# Redesigning a nanobody against a ferredoxin

The target is a ferredoxin from Terriglobia.

Target sequence: MSAAASRARRPTAKTGASTIHKIELDTPDGRHTIECEDSEFVWNAAARAGLRLPSICHQGRCLTCAAKLLKGEVDQAAAVSYFEADRAAGFTLLCTARPRTDLVIETHQQDAMRKHRQAEGLPAPYA

Starting nanobody, numbered sequentially rather than by an antibody scheme: QVQLVESGGGSVQAGGSLRLSCAASGRTAILNAMAWFRQAPGKERENVAVIKISFGRTYYAESVKGRFTISRDNAKNTVYLQMNSLKPEDTAVYYCAAVLNYYDEKLSESEVDYWGQGTQVTVSS

Structure prediction before any mutation:
């Protein structure tokens, strides 16, 4: 149901149904595949599936939930401290990442992301 | 920018051993995996072994399983290939490789982001 006729570009608005994405996670404990809705943070979907991934702030600030995004795209708009240089280097913060596609992710990348942030002159908390 | 420098190549008789080294320098924090490839005369370059930077997971080509071991020294950003029970068919130029996006198993040549110069290994019967 489109209400904004003067600004509508795609009358086939989504029905409100979320898309479920397949997320492949490579973790120290092994490899896992989980499902994550496009409206859901990847960290929360992993927790619901029984995985214990790192987190502290859940705000996209502290880098504890940092991961490497090997395939796919995420929405990081919820993150307090996420920069274009992070996306370009392939880093994601799982606690504020919503999948836009199926994803392939390597978890536990806090130290690598911190070094990347330091090299870019960007905030590197807990460093 | 990442630079890879191989060493340790040489000549050895069949049944012998060699250890190759590859030192990585530059912006190594972005690397996801390091690997060894080899190219025998007249053959295509083939993946021999891979080691993920995180978690230390490894992959080996079937032809070298049980004989070759890839390992990594995190402190020196150095990867090794220990080659035991060498055979004449192992004769090749061995190349160190580094990859930004690696997930699993065999690494294709097109996935490699950085190459070393190569080091000759010759196994005589």
């Amino acid at each position: 149901m489109s209400a904004a006729a003067s600004r509508a570009r795609r009358p086939t608005a989504k029905t409100g149904a979320s898309t479920i994405h397949k997320i492949e996670l490579d973790t120290p404990d092994g490899r896992h595949t989980i499902e994550c809705e496009d409206s859901e943070f990847v960290w929360n979907a992993a927790a619901r599936a029984g995985l214990r991934l790192p987190s502290i702030c859940h705000q996209g600030r502290c880098l504890t939930c940092a991961a490497k995004l090997l395939k796919g795209e995420v929405d990081q708009a919820a993150a307090v401290s996420y920069f274009e240089a992070d996306r370009a280097a392939g880093f994601t913060l799982l606690c504020t990442a919503r999948p836009r596609t199926d994803l392939v992710i390597e978890t536990h990348q806090q130290d690598a992301m911190r070094k990347h942030r330091q090299a870019e002159g960007l905030p590197a908390p807990y460093a | 920018q990442v630079q890879l420098v191989e060493s340790g190549g040489g000549s050895v008789q069949a049944g012998g051993s060699l250890r190759l080294s590859c030192a990585a320098s530059g912006r190594t924090a972005i690397l996801n995996a390091m690997a060894w490839f080899r190219q025998a005369p007249g053959k295509e370059r083939e993946n021999v072994a891979v080691i993920k930077i995180s978690f230390g997971r490894t992959y080996y080509a079937e032809s070298v399983k049980g004989r070759f071991t890839i390992s990594r020294d995190n402190a020196k950003n150095t990867v090794y290939l220990q080659m035991n029970s060498l055979k004449p068919e192992d004769t090749a130029v061995y190349y160190c490789a580094a990859v930004l996006n690696y997930y699993d198993e065999k690494l294709s040549e097109s996935e490699v982001d950085y190459w070393g110069q190569g080091t000759q290994v010759t196994v005589s019967s």

All structures and outcomes here come from computation, not measurement.

## The CDR loops and the target's acidic residues

Does Arg27→Tyr/Arg57→Pro improve complementarity with the target?

No, predicted binding worsens. In the starting binder, Arg27 forms a salt bridge with target Glu120, and Arg57 with target Asp26. Neither new side chain is charged, which may explain the loss, though the variant cannot be placed reliably on the target.

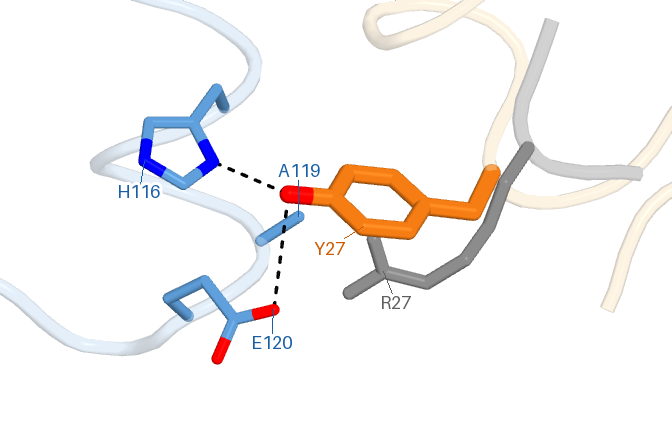
Arg27→Tyr near target His116, Ala119 and Glu120, with the old side chain gray, the new one orange and target residues blue. Throughout, dashed lines are the polar contacts of just the one model drawn; the discussion ignores those that don't recur across predictions.

Does Phe55→Ala/Leu100→Asp affect how the nanobody binds?

It seems to: modelled binding weakens sharply. Binder Phe55 rests against target Asp26, Thr27, Pro28, Glu106 and His108, while binder Leu100 only grazes target Lys68. Losing the ring's broad surface could be costly, but the new arrangement is uncertain and either replacement may contribute.

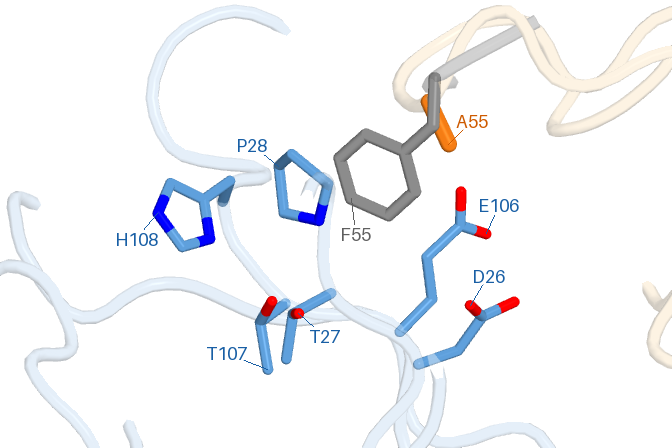
Phe55→Ala beside target Asp26, Thr27, Pro28, Glu106 and His108.

Is the Ala29→Tyr/Lys52→Asn variant a stronger binder than the starting design?

Yes, it is predicted to be far stronger, and becomes the best design so far. Where alanine hardly reached the target, Tyr29 lies against the target's helical Ala112, Lys115 and His116, with a backbone hydrogen bond to target Lys68.

Binder Lys52 paired with target Asp26 but sat near the similarly charged target Arg31. Neutral asparagine instead hydrogen-bonds to target Glu106. Added packing and less repulsion plausibly outweigh the lost salt bridges, which include that of binder Arg27.

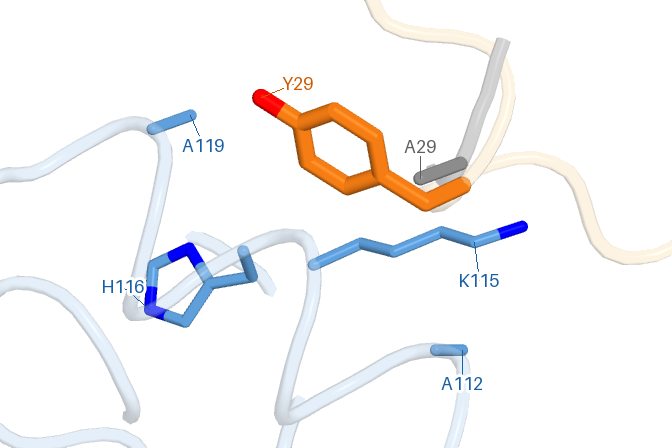
Ala29→Tyr beside target Ala112, Lys115, His116 and Ala119.

## CDR1 and the target helix

Is binding enhanced by Tyr29→Ser/Ile30→Leu/Phe55→Tyr?

No, computed binding is greatly diminished. Binder Tyr55 keeps the ring's packing and adds hydrogen bonds to target Asp26 and Thr107. Binder Leu30 gains a backbone hydrogen bond to target Lys68 as its neighbor Leu31 loses one. Binder Ser29, however, only brushes the helix, and the new bonds apparently cannot compensate.

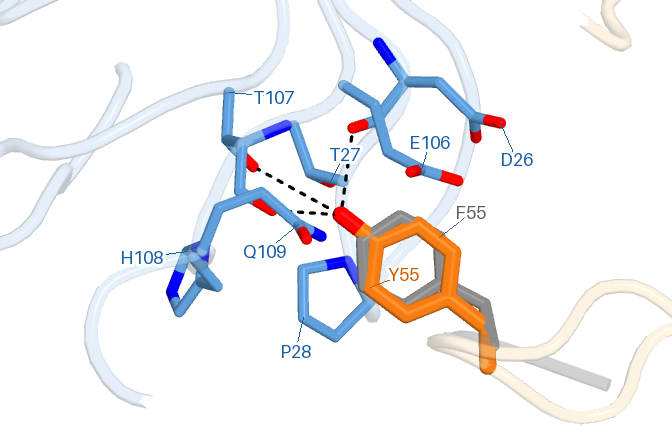
Phe55→Tyr among target Asp26, Thr27, Pro28, Glu106 and Thr107.

Does Tyr29→Ser/Asn52→Leu/Tyr103→Pro help or hurt?

It hurts predicted binding badly. No dependable complex emerges, so the old contacts are the only guide. Serine lacks the ring that covered the helix, leucine's side chain cannot hydrogen-bond to target Glu106, and proline displaces a tyrosine that lay against target Glu24, Arg31 and Val104.

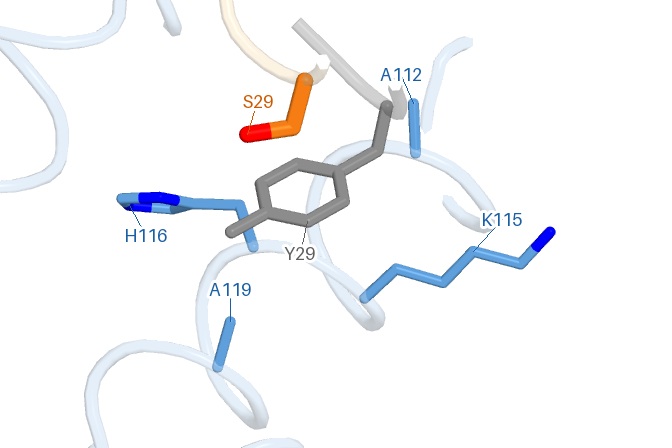
Tyr29→Ser beside target Ala112, Lys115, His116 and Ala119.

Is Tyr29→Glu/Asn32→Tyr/Ile53→Asp deleterious to binding?

Yes, highly deleterious in the prediction. Binder Glu29 still meets target Ala112 and Lys115 but no longer packs against His116. Binder position 32 switches its hydrogen bond from target Glu106 to Asp26, and position 53 has no lasting contact in either form. Reduced helix coverage may contribute, as may the hydrogen bonds lost by binder Tyr103.

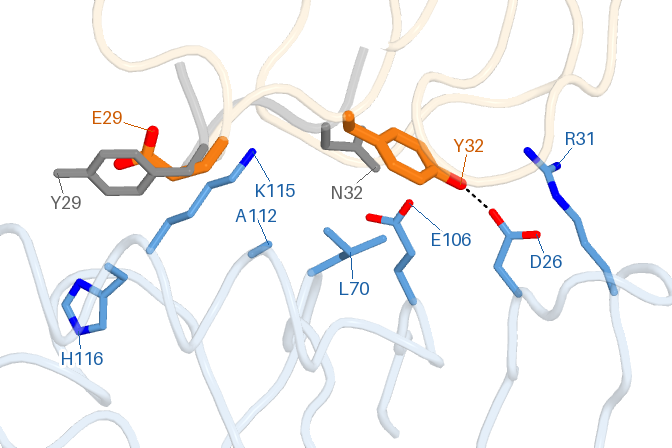
Tyr29→Glu/Asn32→Tyr with target Asp26, Leu70, Glu106, Ala112, Lys115 and His116.

Does Tyr29→Ser/Ile30→Leu improve the fit at the interface?

No, modelled binding is much worse. Binder Ser29 keeps only the contact with target Ala112, while a backbone hydrogen bond to target Lys68 again shifts from binder position 31 to 30. This pair is therefore enough for a large loss without the Phe55→Tyr that accompanied it earlier.

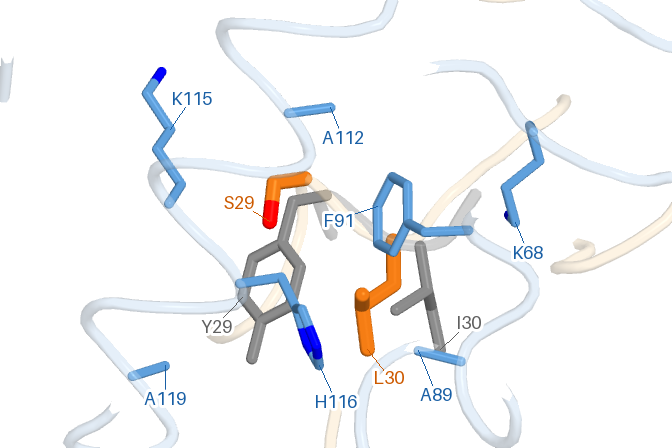
Tyr29→Ser/Ile30→Leu near target Lys68, Phe91, Ala112, Lys115 and His116.

Does Tyr29→Leu/Ser54→Gly make a difference to binding?

It seems to: expected binding falls steeply, and the variant's position on the target is unresolved. Glycine lacks the hydroxyl of binder Ser54, which hydrogen-bonded to target Gln109. Leucine is hydrophobic but may be a poor substitute for a flat ring against the helix.

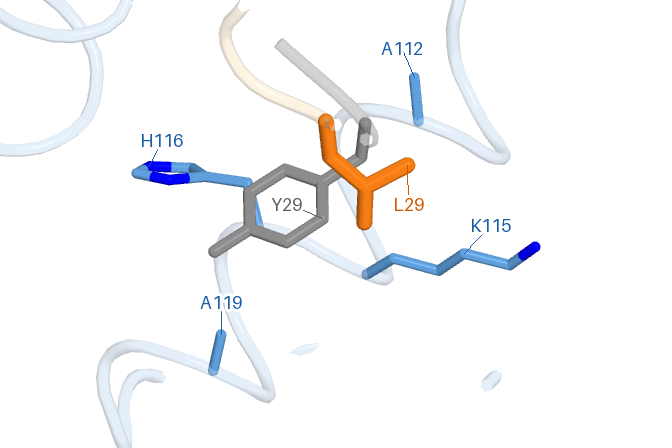
Tyr29→Leu beside target Ala112, Lys115, His116 and Ala119.

## CDR3 and the strand around target Leu70

Is the Tyr59→Gln/Asp104→Arg/Ser108→Glu variant a stronger binder than the best design so far?

Yes, it is predicted to be stronger, and all three replacements are carried forward. None of the old side chains touched the target consistently, and binder Arg104 now sits near target Lys71, a like charge.

The benefit may be indirect. Binder Tyr103 shifts its packing from target Glu24 and Arg31 to Leu70 and Lys71, and binder Asn101 also settles against target Leu70, covering nonpolar surface.

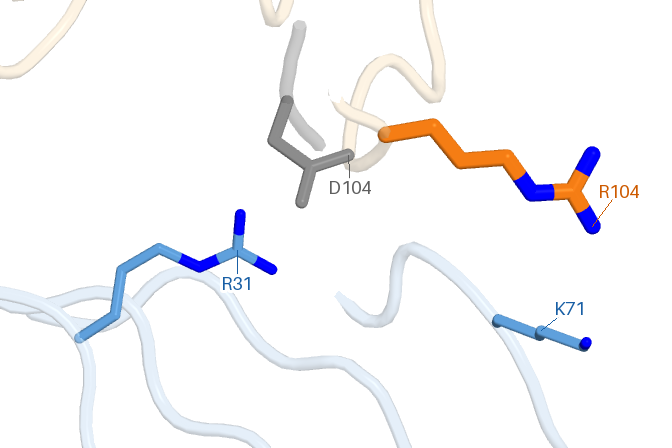
Asp104→Arg near target Arg31 and Lys71.

Is binding enhanced by Arg57→Asn/Asn101→Leu/Tyr103→Asp?

No, predicted binding is much diminished, with no trustworthy structure to inspect. Asparagine cannot keep binder Arg57's salt bridge to target Asp26. Small, charged aspartate seems ill suited to replace a ring lying on target Leu70, Lys71 and Val104. The effect of replacing binder Asn101, which also touched target Leu70, cannot be separated out.

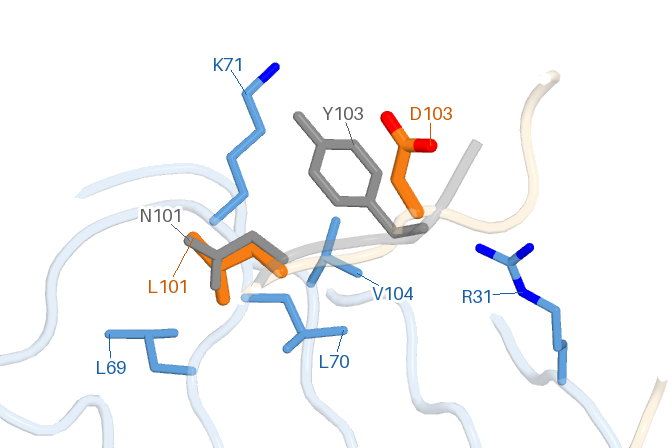
Tyr103→Asp/Asn101→Leu, overlaid on the earlier design's pose, near target Arg31, Leu70, Lys71 and Val104.

Does Glu105→Ser help or hurt?

Neither: computed binding is about the same, so the binder keeps Glu105. Neither side chain holds a contact with the target, which fits the lack of effect.

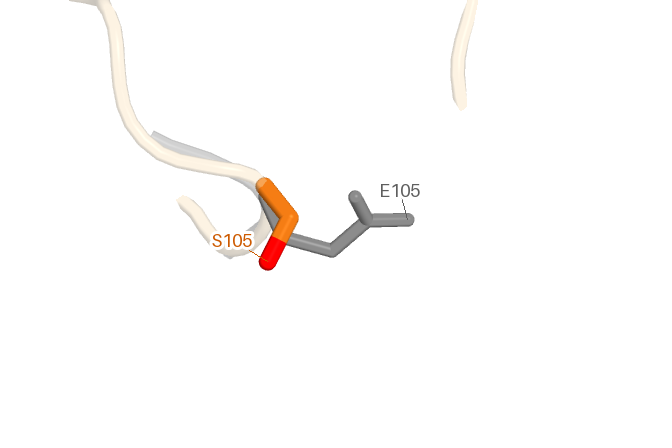
Glu105→Ser, with no target residue close enough to draw.

Is Leu100→Gln deleterious to binding?

No, it is predicted to be advantageous, and joins the best design so far. Both side chains only skim target Leu70, and binder Asn32 loses its hydrogen bond to target Glu106. The contacts do not explain the gain.

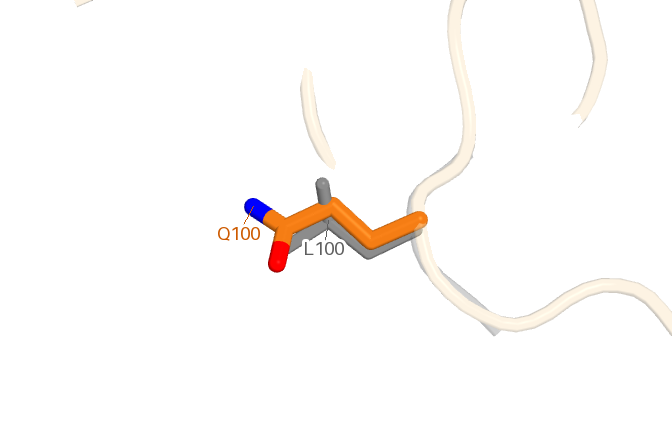
Leu100→Gln, with no target residue near enough to show.

## The loops around target Lys68 and Glu106

Does Tyr29→Arg/Leu31→Pro/Ser54→Lys improve complementarity?

No, modelled binding worsens greatly. Binder position 29 leaves its helix patch for target Ala89. Proline, which has no backbone NH, loses binder Leu31's hydrogen bond to target Lys68, and binder position 54 trades target Gln109 for His108. The new contacts appear to be poor substitutes.

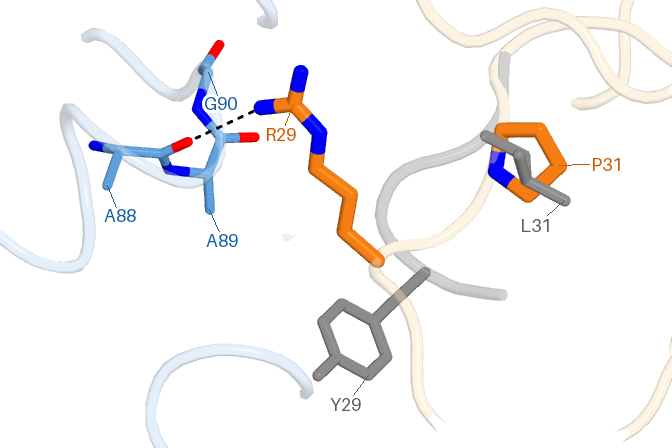
Tyr29→Arg/Leu31→Pro, with the old binder overlaid on the new pose, near target Ala88, Ala89 and Gly90.

Does Asn52→Arg/Tyr102→Val affect how the nanobody binds?

It seems to: predicted binding is far weaker. Binder Arg52 gives up the hydrogen bond to target Glu106 and puts positive charge near target Arg31, as the original lysine did, so repulsion is a plausible cause. Binder position 102 only grazes target Leu70 either way, but its neighbors Asn101 and Tyr103 each lose a contact, so valine may share the blame.

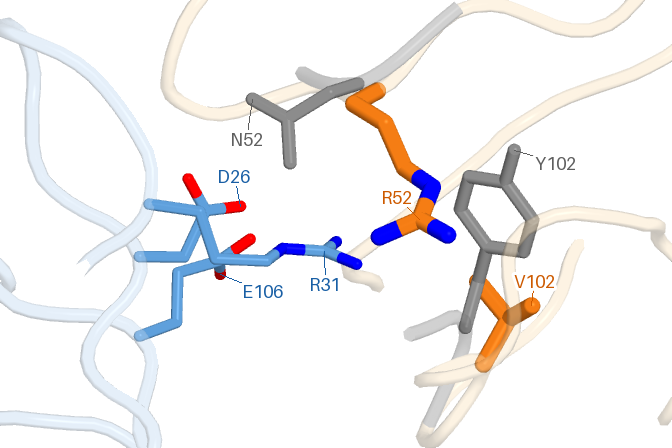
Asn52→Arg/Tyr102→Val with target Asp26, Arg31 and Glu106.

Is the Asn32→Met/Asn101→Pro variant a stronger binder than the best design so far?

No, it is expected to be much weaker. Both positions still touch target Leu70, but binder Tyr103 loses its packing there and its backbone hydrogen bond to target Arg31. Rigid proline or longer methionine may be displacing CDR3.

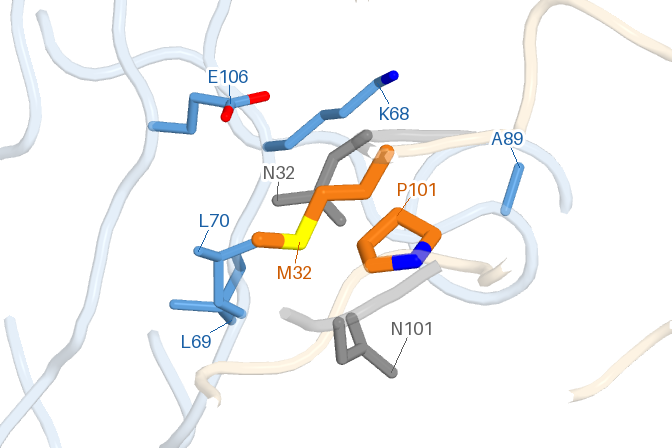
Asn32→Met/Asn101→Pro near target Lys68, Leu69, Leu70 and Glu106.

## The whole interface

The best design overall carries Ala29→Tyr/Lys52→Asn/Tyr59→Gln/Leu100→Gln/Asp104→Arg/Ser108→Glu. It is predicted to bind far better than the start, with a confidently modelled interface.

Final sequence: QVQLVESGGGSVQAGGSLRLSCAASGRTYILNAMAWFRQAPGKERENVAVINISFGRTQYAESVKGRFTISRDNAKNTVYLQMNSLKPEDTAVYYCAAVQNYYREKLEESEVDYWGQGTQVTVSS

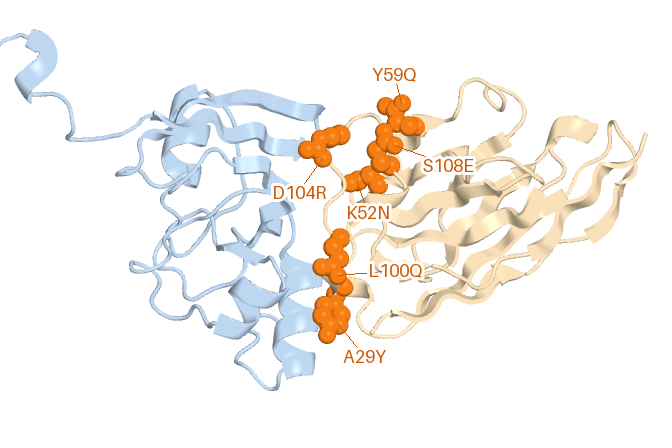
The final complex, with the target pale blue, the binder pale orange and the replaced side chains as orange spheres.

The predictions favor three aromatic anchors on the binder: Tyr29 along the target helix from Ala112 to Ala119, Phe55 over target Asp26 to Pro28 and Glu106, and Tyr103 on target Leu70, Lys71 and Val104. Binder Asn32 and Asn101 add packing against target Leu70.

Around these, they favor matched polar partners: neutral binder Asn52 for target Glu106, small binder Ser54 for target Gln109, positive binder Arg57 for target Asp26, and CDR1 backbone hydrogen bonds to target Lys68. Glutamine is also preferred to leucine at binder position 100, for no evident reason.

They disfavor designs that remove the aromatic anchors, put positive charge at binder position 52, or introduce proline at contacting loop positions. Most of these lessons come from combined replacements, so each position's individual share remains an inference.